# Mutating a minibinder against a fungal Ecp2 domain protein

The target is an Ecp2 effector protein domain-containing protein from Sordariomycetes. Its binding site spans strands and loops, with a hydrophobic patch bordered by charged and polar residues.

Target sequence: MKLQMMSAVALATLVHVSTANFDVYMADEQTAIPQVWPVWHIWDTDPNCDEVLGDNPNYLGSDDVSGDNVGVRCDADDLRDCVSQSAPAEAIRILEMNFNNDDPIYHWTIYQDRNYDMIGLDGNVYGNCILFPGNSYDCVNPLIGGFSGTRKFRCLTEFTAAQIKAEWGN

Starting 68-residue minibinder: MTVLEPNRVLLNFDSEAKASRFLDLVTAVPGVKVRASYDPTGDIYELDLTMNDPKYRETVREIYEEVQ

Folding the sequences together gives this model.
């Protein structure tokens, strides 16, 4: 198990473990009054249900995520693909993510026609996202509701979901 | 692994776990940029990976082989 890492360790300058990257999930919040609300989640690794049902930001979809408007703007040729977990991730043309209104470094836009490069408000590239479906969760607490979600992207960047969320809820 | 150009390779993975582990390890390689596609008919993750210097290609290949 750990011995398979030994060949990578022989490249000492390149084996420094990155604490980076985060995943973007399209999700639905299910309240105890049976209503379903589309939300976006971010995670560093595949979450378990204790994490999904825990204290985690629900980023709302919005047409305006500028400035202090925390949330996610999604555009697609068919806008239903911005709320459909079953839609292929490549249906999303633009995803603008304003994750933290206190620090504009956490505001990035990805464009399908720019290889999902993470473009900051300053126009610089902070990483790139890739289409990365294949994981989902469906987590229910009958007393408080739950969440279901499907991974759409992995963002290859120096930033983690933990860093992005650190100021959330303050 | 298919070499497309000295600094560009195409990588295929037959499971999400392999692709995920590769991405975690390859992020440590400087100047790597990745495009990905997913073919649900074969459950295949395909990575089109570009490096800023072809000297990193052997490192990328070693990581690719390690996760198989």

All structures and binding effects here are computed and would need experiments to confirm them.

Initially, the binder's first helix lays E16, A19, S20 and L23 against target F132, while E16 and D24 form salt bridges with target R151 and R154, respectively. Binder strand 3 runs past target N115, N128, I130 and P133. Each design is made from, and compared with, the best so far, called the reference. Mutations always refer to the binder.

## S20Y

Q: What does tyrosine do at this helix 1 position?

A: S20Y ranks about the same and is not kept. Serine hydrogen-bonds to target R154, whereas tyrosine bonds to target D23, D46 and R151. Binder V34 loses its backbone bond to target N128, which may offset the gains.

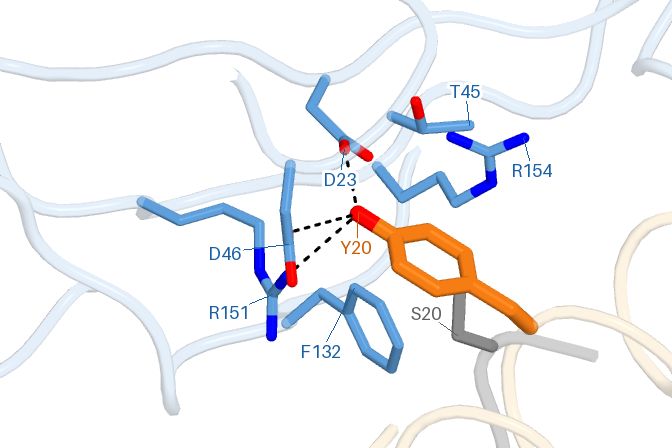
S20Y, with the old side chain gray, the new one orange, and target residues including D23, D46, F132, R151 and R154 blue. Only one of the repeated predictions is pictured each time, with dashes for its possible hydrogen bonds; the description keeps to bonds found in a majority of the models.

## R21Q

Q: Does removing the neighboring positive charge matter?

A: Predicted affinity is essentially unchanged with R21Q, so the reference stays. The arginine has no stable target contact, and the mutant cannot be placed reliably.

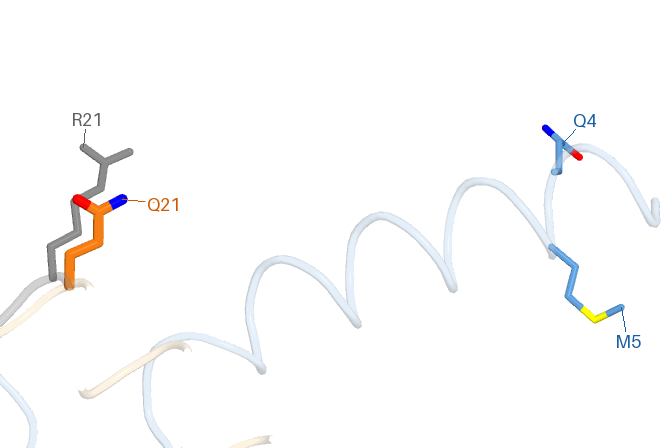
R21Q with target Q4 and M5.

## Y56D

Q: What if an aromatic residue in helix 2 becomes acidic?

A: Y56D ranks about level with the reference and is set aside. The tyrosine makes no lasting contact with the target, and the mutant's binding geometry is uncertain.

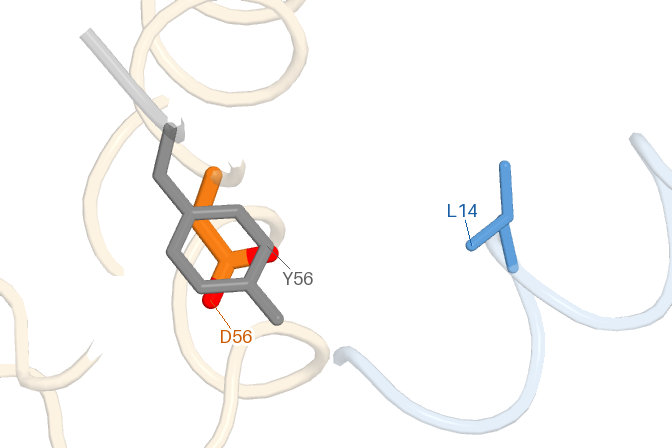
Y56D with target L14.

## V34Y

Q: How does a larger side chain fare in strand 3?

A: V34Y ranks worse. Valine rests against target I130 and L156 while its backbone bonds to target N128. Tyrosine may fit poorly there, although no dependable pose confirms this.

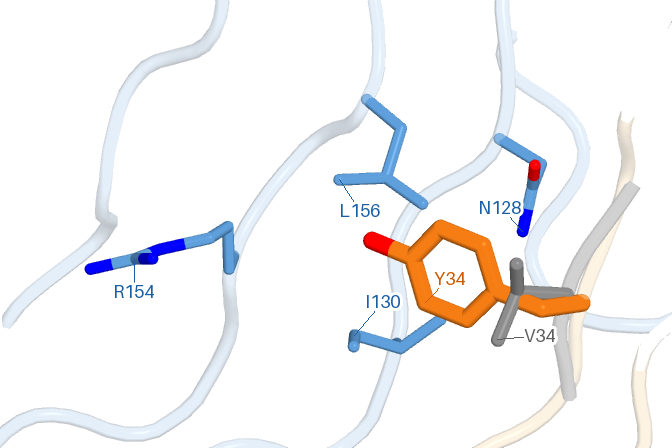
V34Y overlaid on the reference pose, with target N128, I130, R154 and L156.

## S20W

Q: How does tryptophan compare with serine at position 20?

A: Predicted affinity is lower with S20W. Serine touches target F132 and bonds to target R154, while tryptophan's placement is unresolved. Because tyrosine is tolerated, shape or the missing hydroxyl seems a likelier cause than bulk alone.

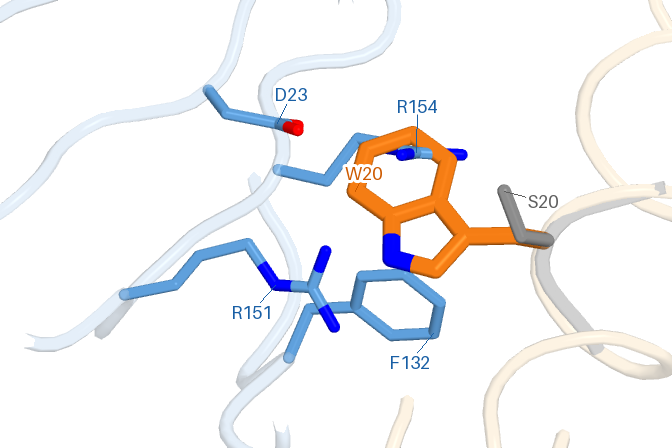
S20W overlaid on the reference pose, with target D23, F132, R151 and R154.

## Y38S+E62K

Q: What follows from shrinking a strand 3 residue and reversing a helix 2 charge?

A: Y38S+E62K ranks better and becomes the reference. Tyrosine lies against target P133, whereas serine only grazes target E90 and L131. The binder shifts, bringing its D39 against target P88 and A89 but breaking its D24 salt bridge. Position 62 has no stable contact before or after, yet neither mutation can be credited alone.

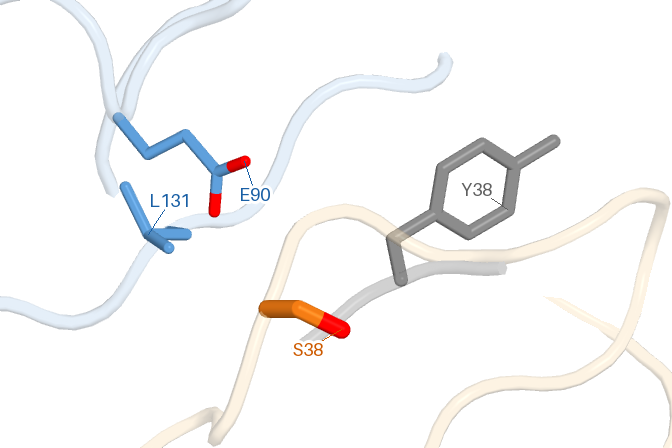
Y38S with target E90 and L131, the old binder overlaid on the new pose.

## V3I

Q: Does one extra carbon in strand 1 make a difference?

A: V3I ranks far worse. Valine has no persistent target contact and the mutant has no reliable pose, so contacts leave the drop unexplained.

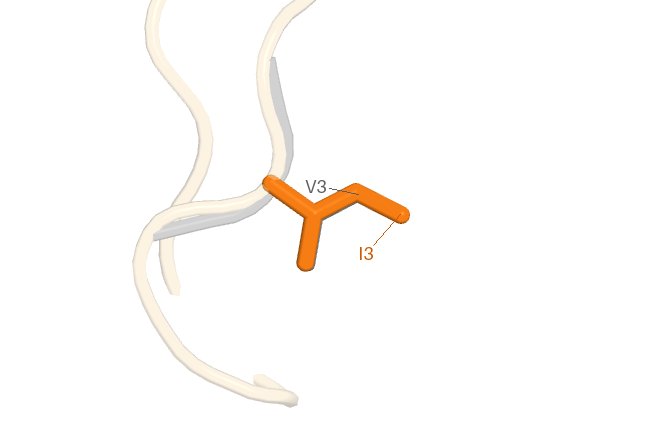
V3I overlaid on the reference pose, with no target residue near enough to draw.

## E16W+K33Q

Q: What happens when two charged residues become neutral?

A: Predicted affinity is far lower for E16W+K33Q. In the reference, E16 pairs with target R151 and the loop residue K33 with target D117. Neutral replacements cannot form these salt bridges, a plausible cost, but the new pose is uncertain and the two effects cannot be separated.

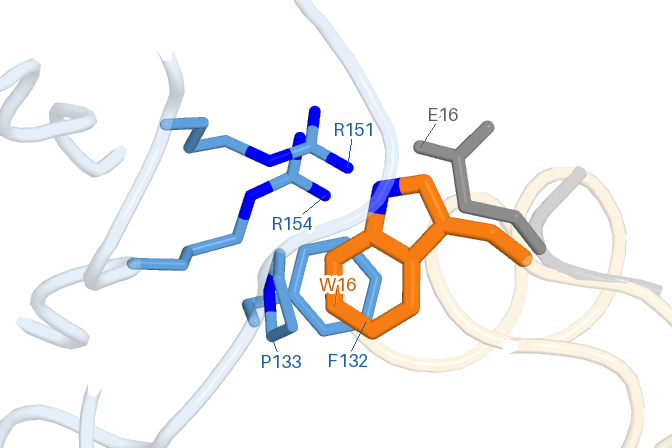
E16W overlaid on the reference pose, with target F132, P133, R151 and R154.

## T41S

Q: What does trimming a methyl group from strand 3 do?

A: T41S ranks far worse. Threonine generally favors strands more than serine does, so the fold may suffer. Contacts offer no explanation, as T41 holds none steadily and the mutant's placement is unclear.

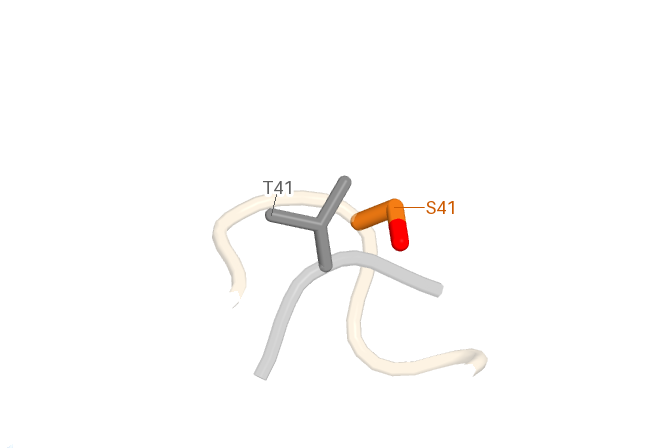
T41S, with no target residue near enough to draw.

## D24Q+V34Q

Q: How do glutamines fare in helix 1 and strand 3?

A: D24Q+V34Q has much lower predicted affinity. D24 only brushes the target in this reference, while V34 contacts target L156 and bonds to target N128 through its backbone. Losing valine's hydrophobic contact may matter, but the mutations come together and yield no trustworthy pose.

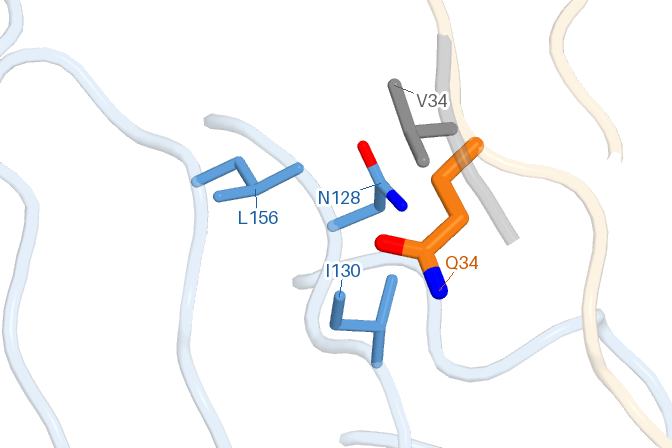
V34Q overlaid on the reference pose, with target N128, I130 and L156.

## A36M

Q: What does a longer, flexible side chain do at position 36?

A: A36M leaves predicted affinity about the same and is not kept. Alanine already touches target L131. Methionine adds a backbone hydrogen bond there and reaches target F132, so extra contacts need not improve a design.

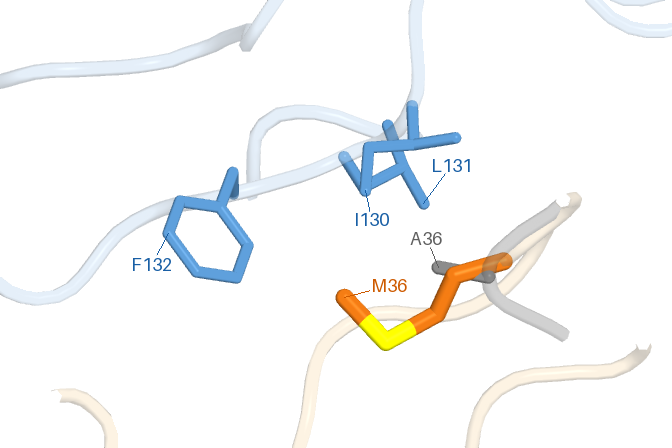
A36M with target I130, L131 and F132.

## T50R

Q: What comes of placing arginine in strand 4?

A: T50R ranks far better and becomes the reference. Neither residue contacts the target steadily, so the effect is probably indirect. The binder shifts: D24 regains its salt bridge to target R154, T27 hydrogen-bonds to target N21, and the A36 backbone bonds to target N115. Binder K33 gives up its bridge to target D117.

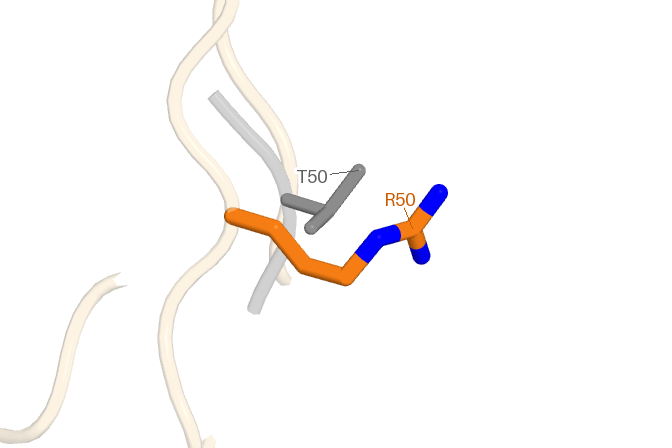
T50R, with no target residue near enough to draw.

## S20E

Q: How does an acid fare beside the target's arginines?

A: Predicted affinity is lower with S20E. Glutamate replaces serine's hydrogen bond with salt bridges to target R151 and R154, but also approaches target D23 and D46. Repulsion from those acids may outweigh the attraction.

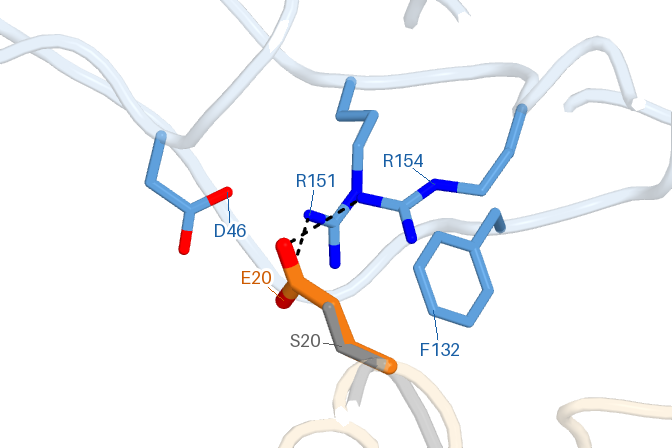
S20E with target D46, F132, R151 and R154.

## D39E

Q: Does lengthening an acid in strand 3 matter?

A: D39E has higher predicted affinity and is carried forward in the new reference. Neither side chain has a stable target contact at this stage, so the interface does not explain the gain.

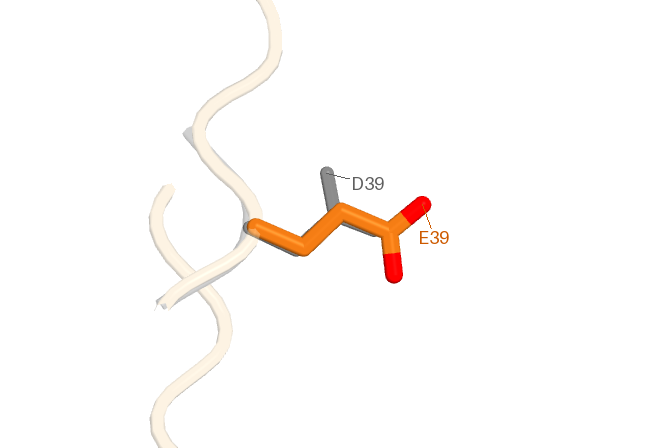
D39E, with no target residue near enough to draw.

## S37L

Q: What if a small polar strand residue becomes hydrophobic?

A: S37L ranks worse. Serine scarcely meets the target, while leucine presses against target N115 and Y116. The binder moves, restoring K33's salt bridge but losing the bonds from D24 to target R154 and from T27 to target N21, apparently a poor trade.

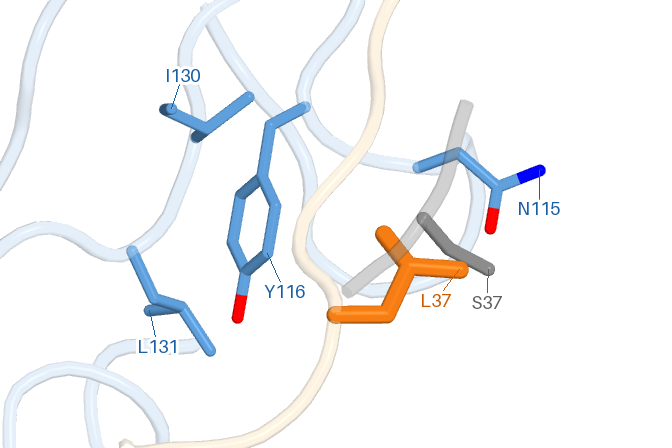
S37L with target N115, Y116, I130 and L131.

## A36F

Q: How does an aromatic ring fare at position 36?

A: Predicted affinity is far lower with A36F. The backbone bonds to target N115 and N128 persist, and the ring reaches target L156. However, binder E16 and Y45 lose packing against target R151 and P133, respectively. Methionine's tolerance in an earlier reference suggests that ring shape or the changed pose matters.

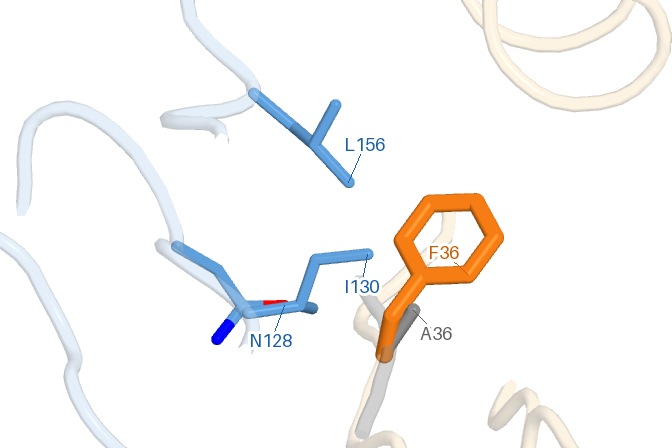
A36F with target N128, I130 and L156.

## S20Y+K33R

Q: What happens when tyrosine 20 accompanies a loop arginine?

A: S20Y+K33R ranks far worse. Tyrosine again bonds to target D23, D46 and R151, while either residue at 33 only skims the target. The binder shifts and A36 loses both backbone bonds. Since S20Y alone is neutral in the starting design, the cause could be K33R, the newer background or their combination.

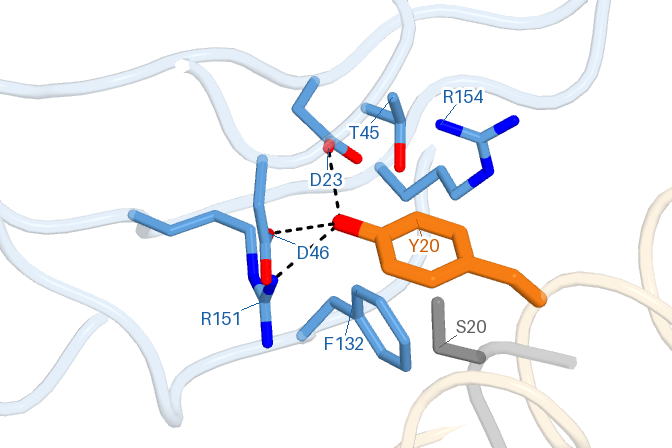
S20Y with target D23, D46, F132, R151 and R154.

## T27H

Q: What does histidine do in place of this helix 1 threonine?

A: Predicted affinity is much lower for T27H. Threonine both touches and hydrogen-bonds to target N21, whereas histidine rests against target A20. Losing that short polar link probably contributes.

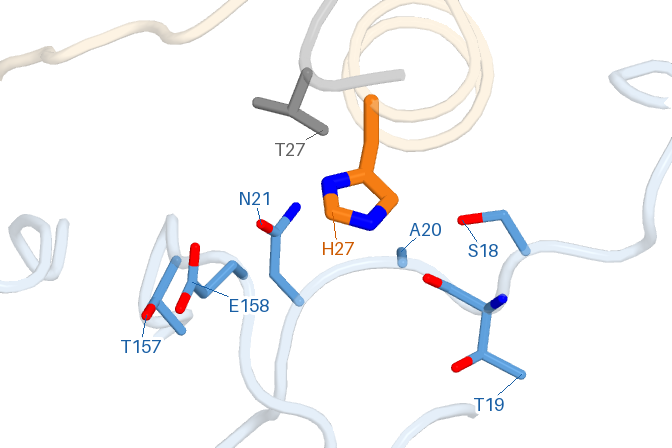
T27H with target residues including T19, A20, N21 and E158.

## A19V+S38L

Q: How do larger nonpolar residues fare at the hydrophobic patch?

A: A19V+S38L ranks far worse. Valine keeps alanine's contact with target F132. Leucine also reaches that ring but cannot make serine's hydrogen bond to the target L131 backbone. The pose changes and binder L23 leaves target F132, suggesting crowding, though neither mutation is isolated.

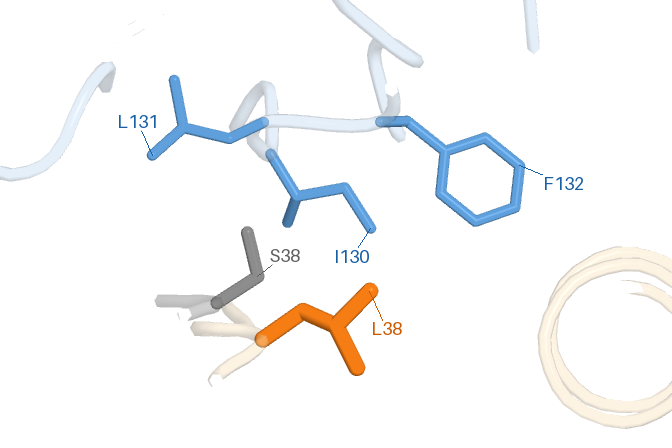
S38L with target I130, L131 and F132.

## Y38S+D39E+T50R+E62K

The best design carries these four mutations, ranks far better than the start and has a confidently predicted interface.

Final sequence: MTVLEPNRVLLNFDSEAKASRFLDLVTAVPGVKVRASSEPTGDIYELDLRMNDPKYRETVRKIYEEVQ

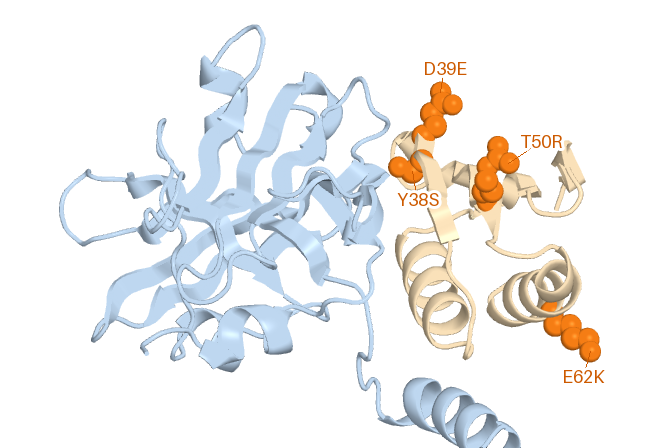
The final complex, with the target pale blue, the binder pale orange and side chains that differ from the start as orange spheres.

## What this target wants

The predictions favor a binder that surrounds target F132 with small A19 and S20 and hydrophobic L23 and Y45. Acids at binder positions 16 and 24 pair with target R151 and R154, while the hydroxyl-bearing S20 and T27 bond to target R154 and N21.

Along strand 3, they favor R35 pairing with target D117, the A36 backbone bonding to target N115 and N128, and a small polar S38 bonding to target L131. Binder R50 and E39 are also favored despite lacking stable target contacts.

The predictions disfavor glutamate or tryptophan at binder position 20, histidine at 27, tyrosine at 34, phenylalanine at 36 and leucine at 37. New local contacts can cost others across the interface, and even conservative mutations away from it, such as V3I and T41S, can sharply lower predicted affinity.